The binder covered a patch of the bacterial Inovirus Gp2 family protein where two tryptophans lie among basic side chains at the end of a helix and in the loop beyond it. From there the surface ran across a loop bearing a lysine and a histidine, and on to neighbouring strands.

Target sequence: MQEHSYNENYQNIFVDVINLAVAEFPRTLALRVDLRFPVNYEYSDSSREITRFIESLKAKLKVDCLKKNKRWGRRWRNRLRYVWVREMGNCNLRKHYHALLLFNKDLYHCAGIFDSDDSLAALIQQAWCGVLGLSPALYRSLVNFPIKGAFHLNINREDYERQLTELLERMNYLAKDYTKCYGDGYRSIGRSRE

Starting minibinder, 90 residues: GLTVAQRFWRALEALADRHGFDSDDRPPRPGRPNPDEFFDWVLNKFGDFDGTAEELEEILKEYFRRRGVDPDNEDNEFIRRVLEAVRELQ

Predicted structure:
Amino acid sequence: MQEHSYNENYQNIFVDVINLAVAEFPRTLALRVDLRFPVNYEYSDSSREITRFIESLKAKLKVDCLKKNKRWGRRWRNRLRYVWVREMGNCNLRKHYHALLLFNKDLYHCAGIFDSDDSLAALIQQAWCGVLGLSPALYRSLVNFPIKGAFHLNINREDYERQLTELLERMNYLAKDYTKCYGDGYRSIGRSRE
Amino acid sequence: GLTVAQRFWRALEALADRHGFDSDDRPPRPGRPNPDEFFDWVLNKFGDFDGTAEELEEILKEYFRRRGVDPDNEDNEFIRRVLEAVRELQ
């Protein structure tokens, strides 16, 4: 069986981002999210939409964290970390993004109820749909939360290396898929730097 | 001071710290609670609850019933400990 090579730069990026996340938040939620465009939507060739999505989500999380701290009398902190990889669909040749989003698990324990107005999933759906100029009530399905796409990392547990290995194996699949689509001159990967 | 909901939340955090109630180990199964989903629900829904601990207990039992989990099953360790925490608020 022929094995495709992995993009080692992508693998290093995945490790770097995850290490930064768990160094700041020993209990980290890592959430796989797929971001799609509607049929016939005129998206840019650049990374404009995914970049605006990240900025919008950061703003929503800041407000949400402040609200929860006030409501619960707490001083939680959160800092969104991320990696996104661009992919072209096999059948329709349309752009979509595979993202890994990382959160302080003390504040965000899971994606929550997908059709709720105040879950983590809702914030992600609102950010993506808002960037596209679309109502989340009608277009929330443009954000896909893959089955078994939530990874719970705790650097202080004995099985942390297993947790990390499972997440990296999932992310490395995306690195293989990317190697089929390079060479068009646009950004194929983005990451948080802090 | 703290509201009943805020005191309850702090008791839940102590339970999670003491007993490891999170989803790191396994996906949810029928009859097994999902602590992370429950904690998220409490965090999002209860911050301004100002009722009694008895009212909180009934709301929690309804939460479990809606998810197909029998809140009266004393052999369910997660539910038993959650309801004990509520009863200690009284």

At the start, binder Ala5, Gln6 and Trp9 in helix 1, Val42 and Leu43 in helix 2, and Phe46 just after it gathered around target Trp72. Helix 2 also lay against target His109, while an acidic binder loop reached target Arg27, His152 and Arg157. All structures and outcomes here were computed, and none was confirmed by experiment. Each round made one or two replacements in the template, meaning the best binder up to that point, and was judged against it.

## Round 1: Val42

Leucine in place of Val42 underperformed badly in silico. The valine, in helix 2, had rested against target Trp72, and with leucine the binder could not be placed reliably. Both side chains are hydrophobic, so the trouble was probably shape: leucine reaches farther and branches one carbon later.

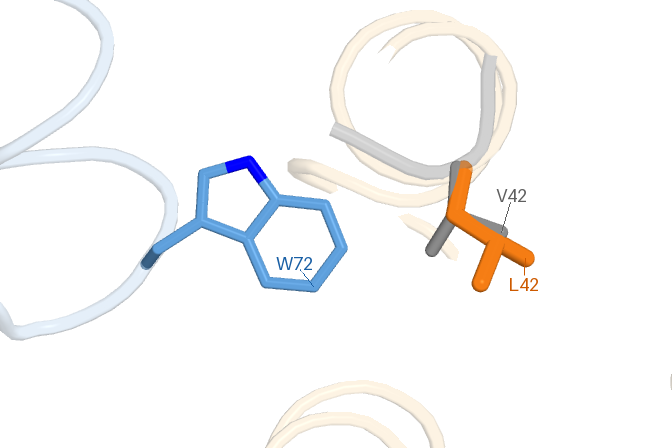
Leucine (orange) in place of Val42 (gray), laid onto the template's pose beside target Trp72 (blue). In every panel, a dashed line is a polar contact in that particular model; the text follows the consensus of the predictions, so the two can differ.

## Round 2: Asp36

With asparagine in place of Asp36, predicted binding was much stronger, and this variant became the template. The aspartate, in helix 2, had formed a salt bridge with target Lys105 and touched target His109. Asparagine kept both partners, now hydrogen bonding to the lysine, and added packing and a hydrogen bond with target His152. An amide can donate hydrogen bonds as well as accept them, which may have suited this spot enough to offset binder Trp9 losing contact with target Trp76.

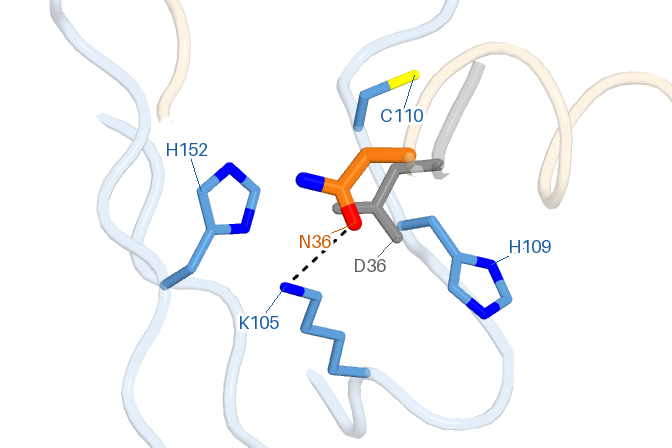
Asparagine in place of Asp36, with target Lys105, His109, Cys110 and His152.

## Round 3: Asp24

Asparagine in place of Asp24 had a strongly negative predicted effect. This loop aspartate had only grazed target His152, yet the variant had no dependable binding mode. So faint a contact did not explain the loss, though the charge may have helped shape the loop or complement the basic surface nearby.

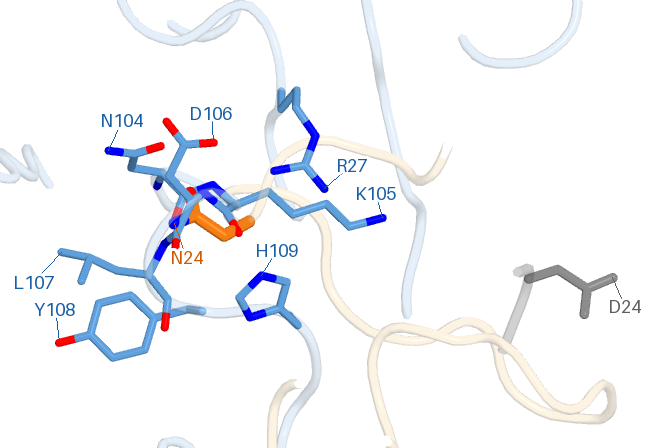
Asparagine in place of Asp24, laid onto the template's pose near target Arg27, Lys105 and His109.

## Round 4: Asn44

Arginine in place of Asn44 was far inferior by the score. From the end of helix 2, the asparagine had hydrogen bonded to target Lys68 and, through its backbone, to target Arg71. No convincing complex emerged with arginine, whose long, positive side chain was presumably a poor substitute for a short hydrogen bond acceptor beside a lysine.

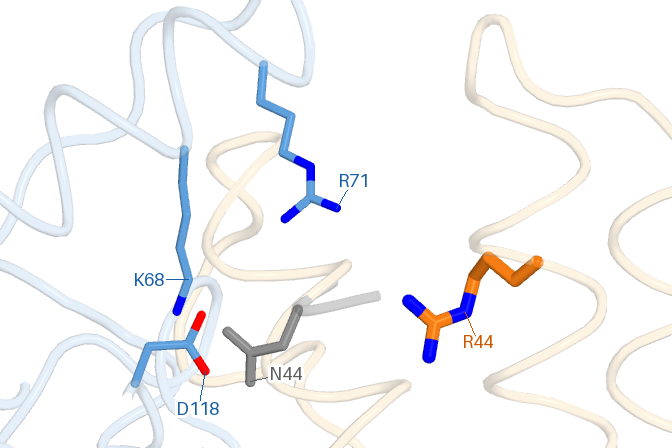
Arginine in place of Asn44, overlaid on the template's pose with target Lys68, Arg71 and Asp118.

## Round 5: Leu43 and Asp48

Glutamines in place of both Leu43 and Asp48 made predicted binding much weaker. The leucine had nestled among target Trp72, Trp76, Leu107 and His109, its backbone hydrogen bonded to Trp72, whereas glutamine merely brushed them. In the following binder loop, position 48 gave up its salt bridge to target Arg71, and the binder as a whole shifted. Either lost packing or lost charge pairing could have been responsible.

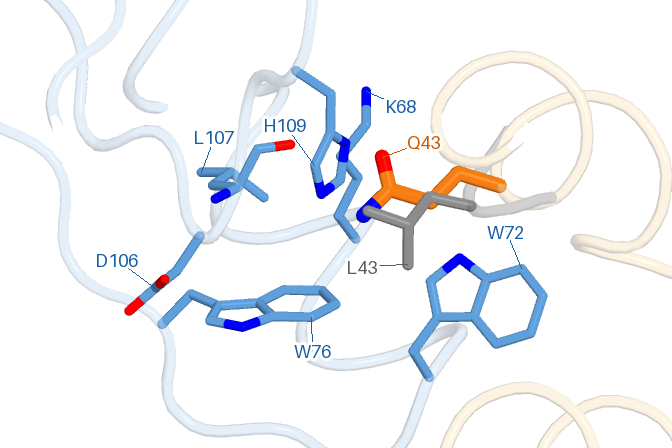
Glutamine in place of Leu43, among target Trp72, Trp76, Leu107 and His109.

## Round 6: Gln6 and Asp25

Glutamate in place of Gln6, together with tryptophan in place of Asp25, underperformed in silico. In helix 1, the glutamate exchanged glancing contacts for a salt bridge with target Arg74. In the loop, the aspartate had hydrogen bonded to the backbone of target Ala150, while tryptophan found no lasting partner. Binder Asp40 gained bonds to target His109 and Cys110, but binder Asn36 lost target His152. This round alone could not separate the two replacements.

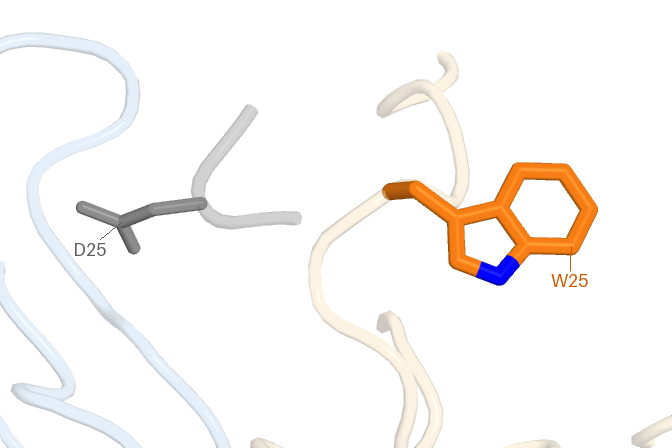
Tryptophan in place of Asp25, with the template laid onto the new pose and no target residue near enough to draw.

## Round 7: Asn44

Alanine in place of Asn44 was predicted to be very harmful. A methyl group cannot make the hydrogen bond to target Lys68, and the binder's position became uncertain. Since both a small side chain and the large arginine had fared badly, the likeliest reading was that asparagine's own reach and bonding mattered.

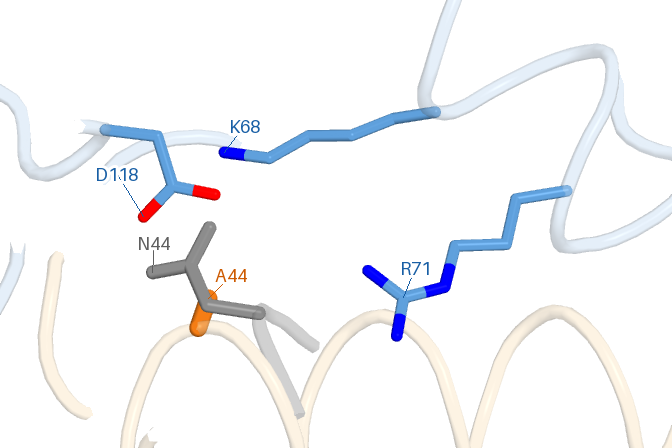
Alanine in place of Asn44, overlaid on the template's pose with target Lys68, Arg71 and Asp118.

## Round 8: Phe39

For isoleucine in place of Phe39, the predicted effect was large and negative. The phenylalanine, midway along helix 2, had leaned on target His109, and the variant lacked a well-defined docking position. Isoleucine remains hydrophobic, but it offers the histidine no flat ring, which may have been the missing feature.

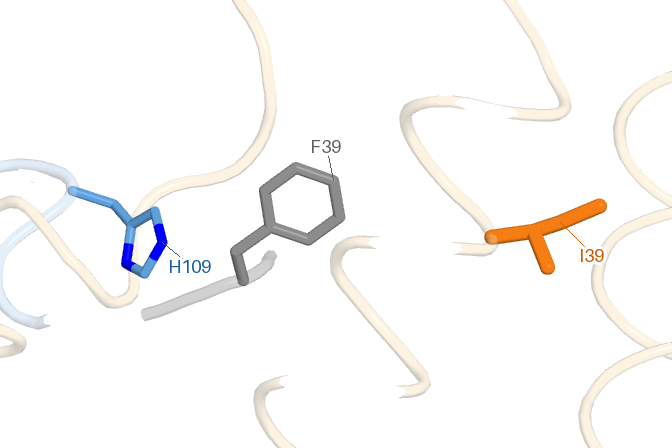
Isoleucine in place of Phe39, laid onto the template's pose beside target His109.

## Round 9: Arg67

Tryptophan in place of binder Arg67 underperformed by a wide margin in silico. The arginine had reached from helix 3 to target Phe114, but tryptophan made no consistent contact. The binder moved, losing the hydrogen bonds from its Asn36 to target His152 and its Asn44 to target Arg71, along with the packing of its Phe46 on target Trp72. The rigid ring apparently could not stand in for a long, flexible chain.

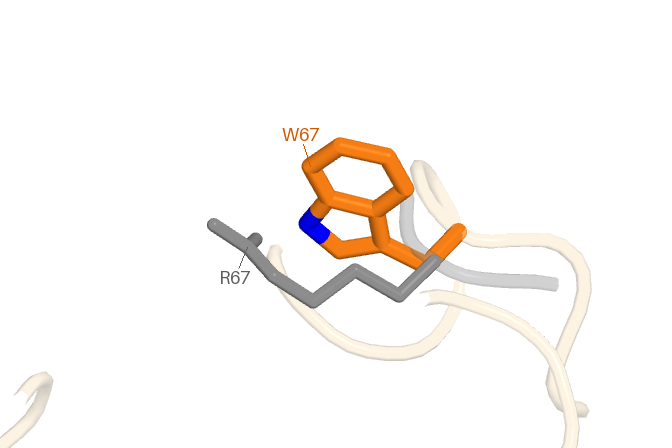
Tryptophan in place of Arg67, with the template laid onto the new pose and no target residue within drawing range.

## Round 10: Arg10

With glycine in place of Arg10, predicted binding was far weaker. This helix 1 arginine had sat close to the like charge of target Arg74, yet removing it left no trustworthy complex. The contacts did not account for that. Glycine favors helices poorly, so it may have loosened the turn carrying binder Trp9.

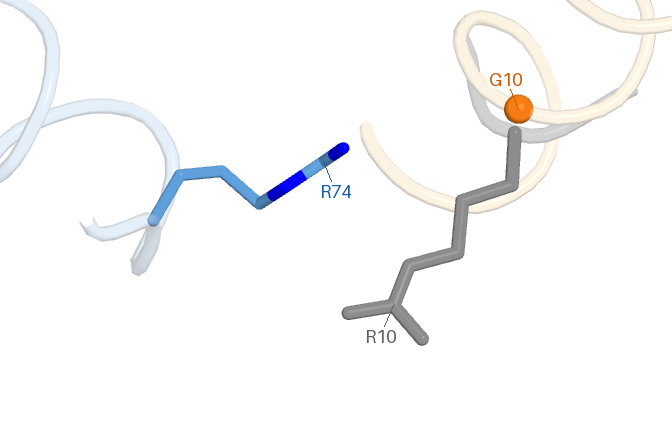
Glycine in place of Arg10, overlaid on the template's pose near target Arg74.

## Round 11: Gly47

Glutamine in place of Gly47 proved markedly inferior by the score. The glycine, in the loop after helix 2, had skimmed target Arg71 and Trp72. Glutamine packed against that arginine, but the binder shifted, its Asn44 and Asp48 lost their bonds to the same residue, and its Asn36 lost the bond to target Lys105. The turn may have needed glycine's small size or backbone freedom.

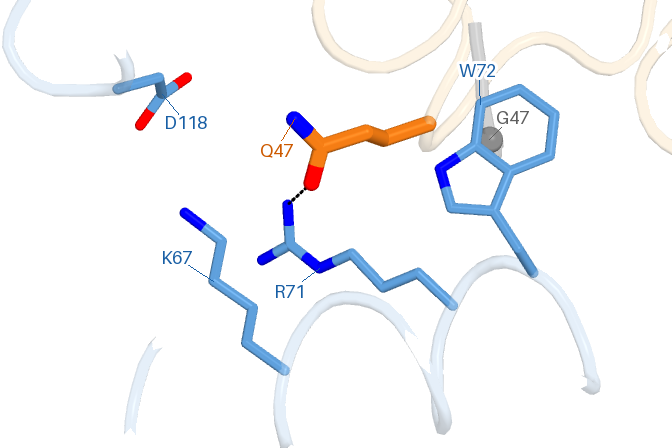
Glutamine in place of Gly47, with target Lys67, Arg71, Trp72 and Asp118.

## Round 12: Ala16 and Ile79

Methionine in place of Ala16, with valine in place of Ile79, outperformed the template in silico, and both were carried forward. The methionine stretched from helix 1 to target His109, where alanine had made no steady contact. Position 79, in helix 4, stayed off the interface. Binder Trp9 regained target Trp76, and binder Asp17 bonded to target Asn154 and Arg157, although the links from binder Asp22 to target Arg27 and binder Asn36 to target His152 went. Methionine offered the more visible explanation, but neither replacement was tested alone.

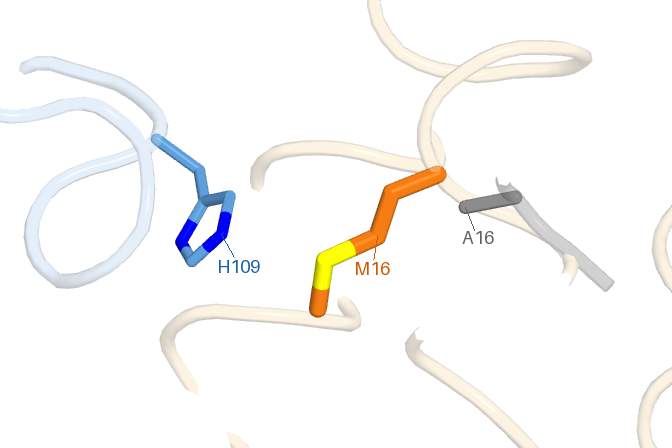
Methionine in place of Ala16, beside target His109.

## Round 13: Leu43

Arginine in place of Leu43 was predicted to be harmful. Like leucine, it lay against target Trp72, Trp76 and Leu107, and it added hydrogen bonds to target His109 and the backbone of target Asp106 and Leu107. However, its own backbone bond to target Trp72 disappeared and the binder shifted. Extra polar bonds seemingly did not make up for leucine's fit in this largely hydrophobic site.

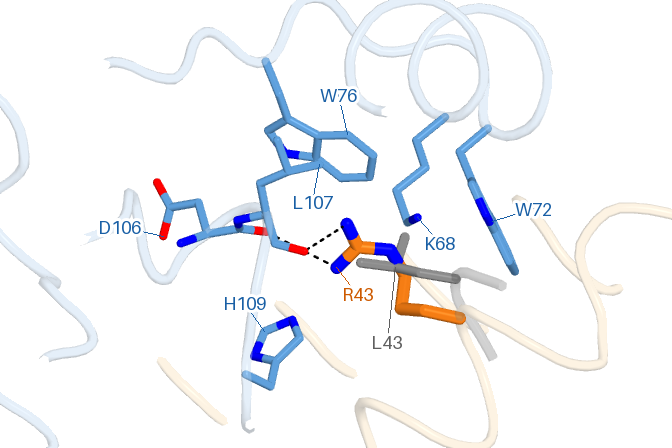
Arginine in place of Leu43, among target Trp72, Trp76, Asp106, Leu107 and His109.

## Round 14: Trp9 and Gly20

Phenylalanine in place of Trp9 and threonine in place of Gly20 together weakened predicted binding. The smaller ring in helix 1 still met target Trp72 and Trp76 but no longer reached target His109. In the loop, threonine lacked glycine's backbone bond to target Lys105, and neighbouring binder Phe21 came away from target Arg27, Lys105 and His152. The shorter ring, the disturbed loop or both may have been at fault.

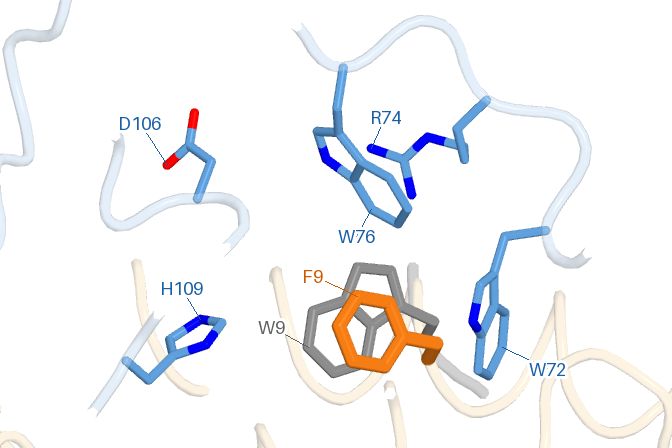
Phenylalanine in place of Trp9, with target Trp72, Trp76 and His109.

## Round 15: Gln6

Glutamate in place of Gln6, this time alone, was predicted to be harmless but no help, so the template stayed. The glutamine had touched target Trp72 and hydrogen bonded to the backbone of target Arg71 and Trp72. Glutamate paired with target Arg74 instead, apparently an even trade. That pointed toward the tryptophan at position 25 as the liability in round 6, although the template had changed since.

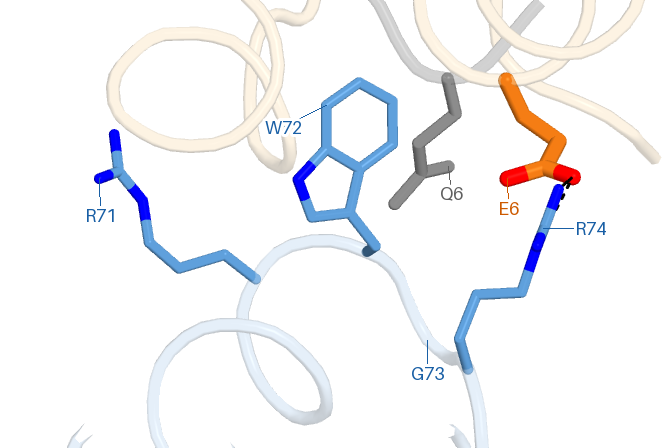
Glutamate in place of Gln6, with target Arg71, Trp72, Gly73 and Arg74.

## Round 16: Ala5 and Leu43

Methionine in place of Ala5, combined with aspartate in place of Leu43, had a severely negative predicted effect. Both original residues had touched target Trp72, and the variant could not be docked with confidence. A carboxylate among tryptophans would be costly, in keeping with the other polar replacements at position 43, but methionine might also have crowded the site from helix 1.

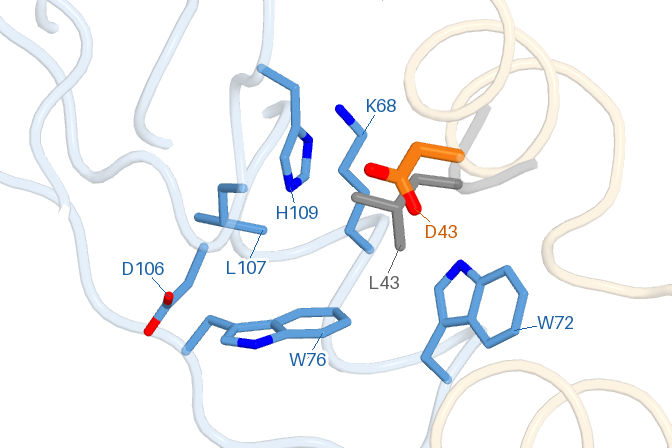
Aspartate in place of Leu43, laid onto the template's pose among target Trp72, Trp76 and Leu107.

## Round 17: Asn36 and Phe39

The variant with glutamate in place of Asn36 and valine in place of Phe39 was greatly inferior by the score. The asparagine had bonded to target Lys105 and touched target Cys110, and both residues had lain against target His109. No reliable arrangement remained. Restoring a negative charge and removing the ring each echoed an earlier disadvantage in helix 2, though their shares here were unknown.

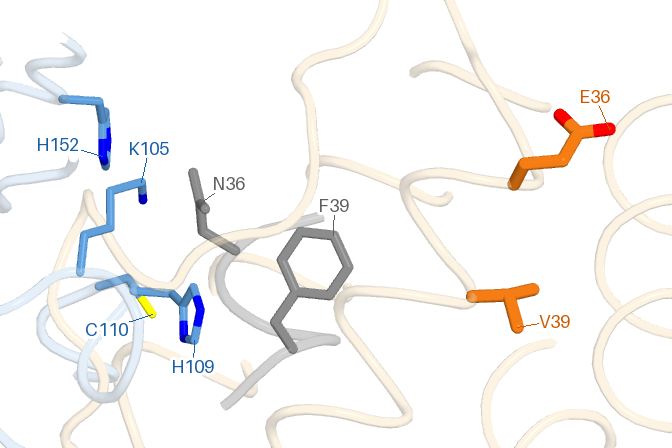
Glutamate and valine in place of Asn36 and Phe39, overlaid on the template's pose with target Lys105, His109, Cys110 and His152.

## Round 18: Phe46

Leucine in place of Phe46 strengthened predicted binding and was kept. Both side chains sat against target Trp72 from the loop after helix 2. Elsewhere, binder Asp22, Asp25 and Asp40 gained contacts with target Lys105, His152 and Tyr108 respectively, while binder Gln6, Asp17 and Gly20 each lost a hydrogen bond. The smaller leucine may have let the binder settle more comfortably, but the contacts gave no clear cause.

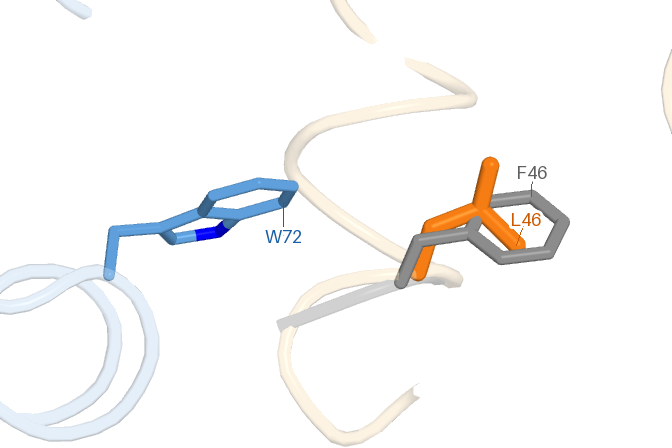
Leucine in place of Phe46, beside target Trp72.

## The best design and what the target favored

The round 18 variant ranked highest and far outperformed the start in silico. It carried methionine in place of Ala16, asparagine in place of Asp36, leucine in place of Phe46 and valine in place of Ile79, and its interface was modelled with confidence.

Final sequence: GLTVAQRFWRALEALMDRHGFDSDDRPPRPGRPNPNEFFDWVLNKLGDFDGTAEELEEILKEYFRRRGVDPDNEDNEFVRRVLEAVRELQ

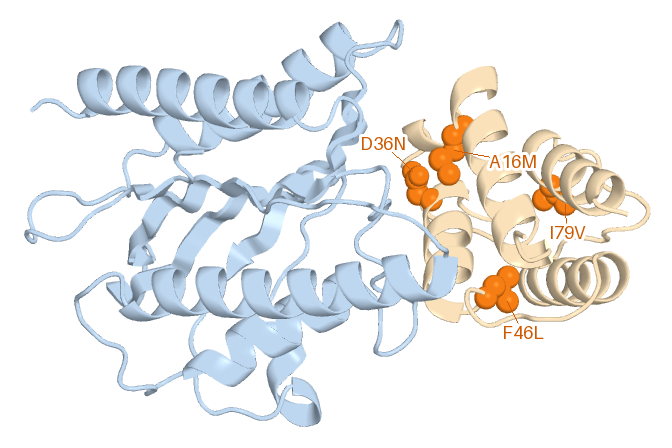
The whole final complex, with the target pale blue, the binder pale orange and the side chains that differ from the start as orange spheres.

The predictions favored a closely fitted hydrophobic collar around target Trp72, built from binder Ala5, Trp9, Val42, Leu43 and Leu46, with Trp9 and Leu43 also covering target Trp76. Size mattered position by position: valine was preferred to leucine at 42, and leucine to phenylalanine at 46. Against target His109, they favored an aromatic ring at binder position 39 and a neutral amide at 36, with binder Asp40 supplying hydrogen bonds. Methionine at 16 and valine at 79 were supported only as a pair.

Around the basic rim, the best model paired binder Asn44 with target Lys68, binder Asp48 with target Arg71 and binder Glu13 with target Arg74, while binder position 6 accepted glutamine or glutamate. The predictions argued against polar or charged side chains at binder position 43 and against losing the short amide at 44. They also favored keeping binder Arg10, Asp24, Gly47 and Arg67, whose modest contacts understated the predicted cost of replacing them.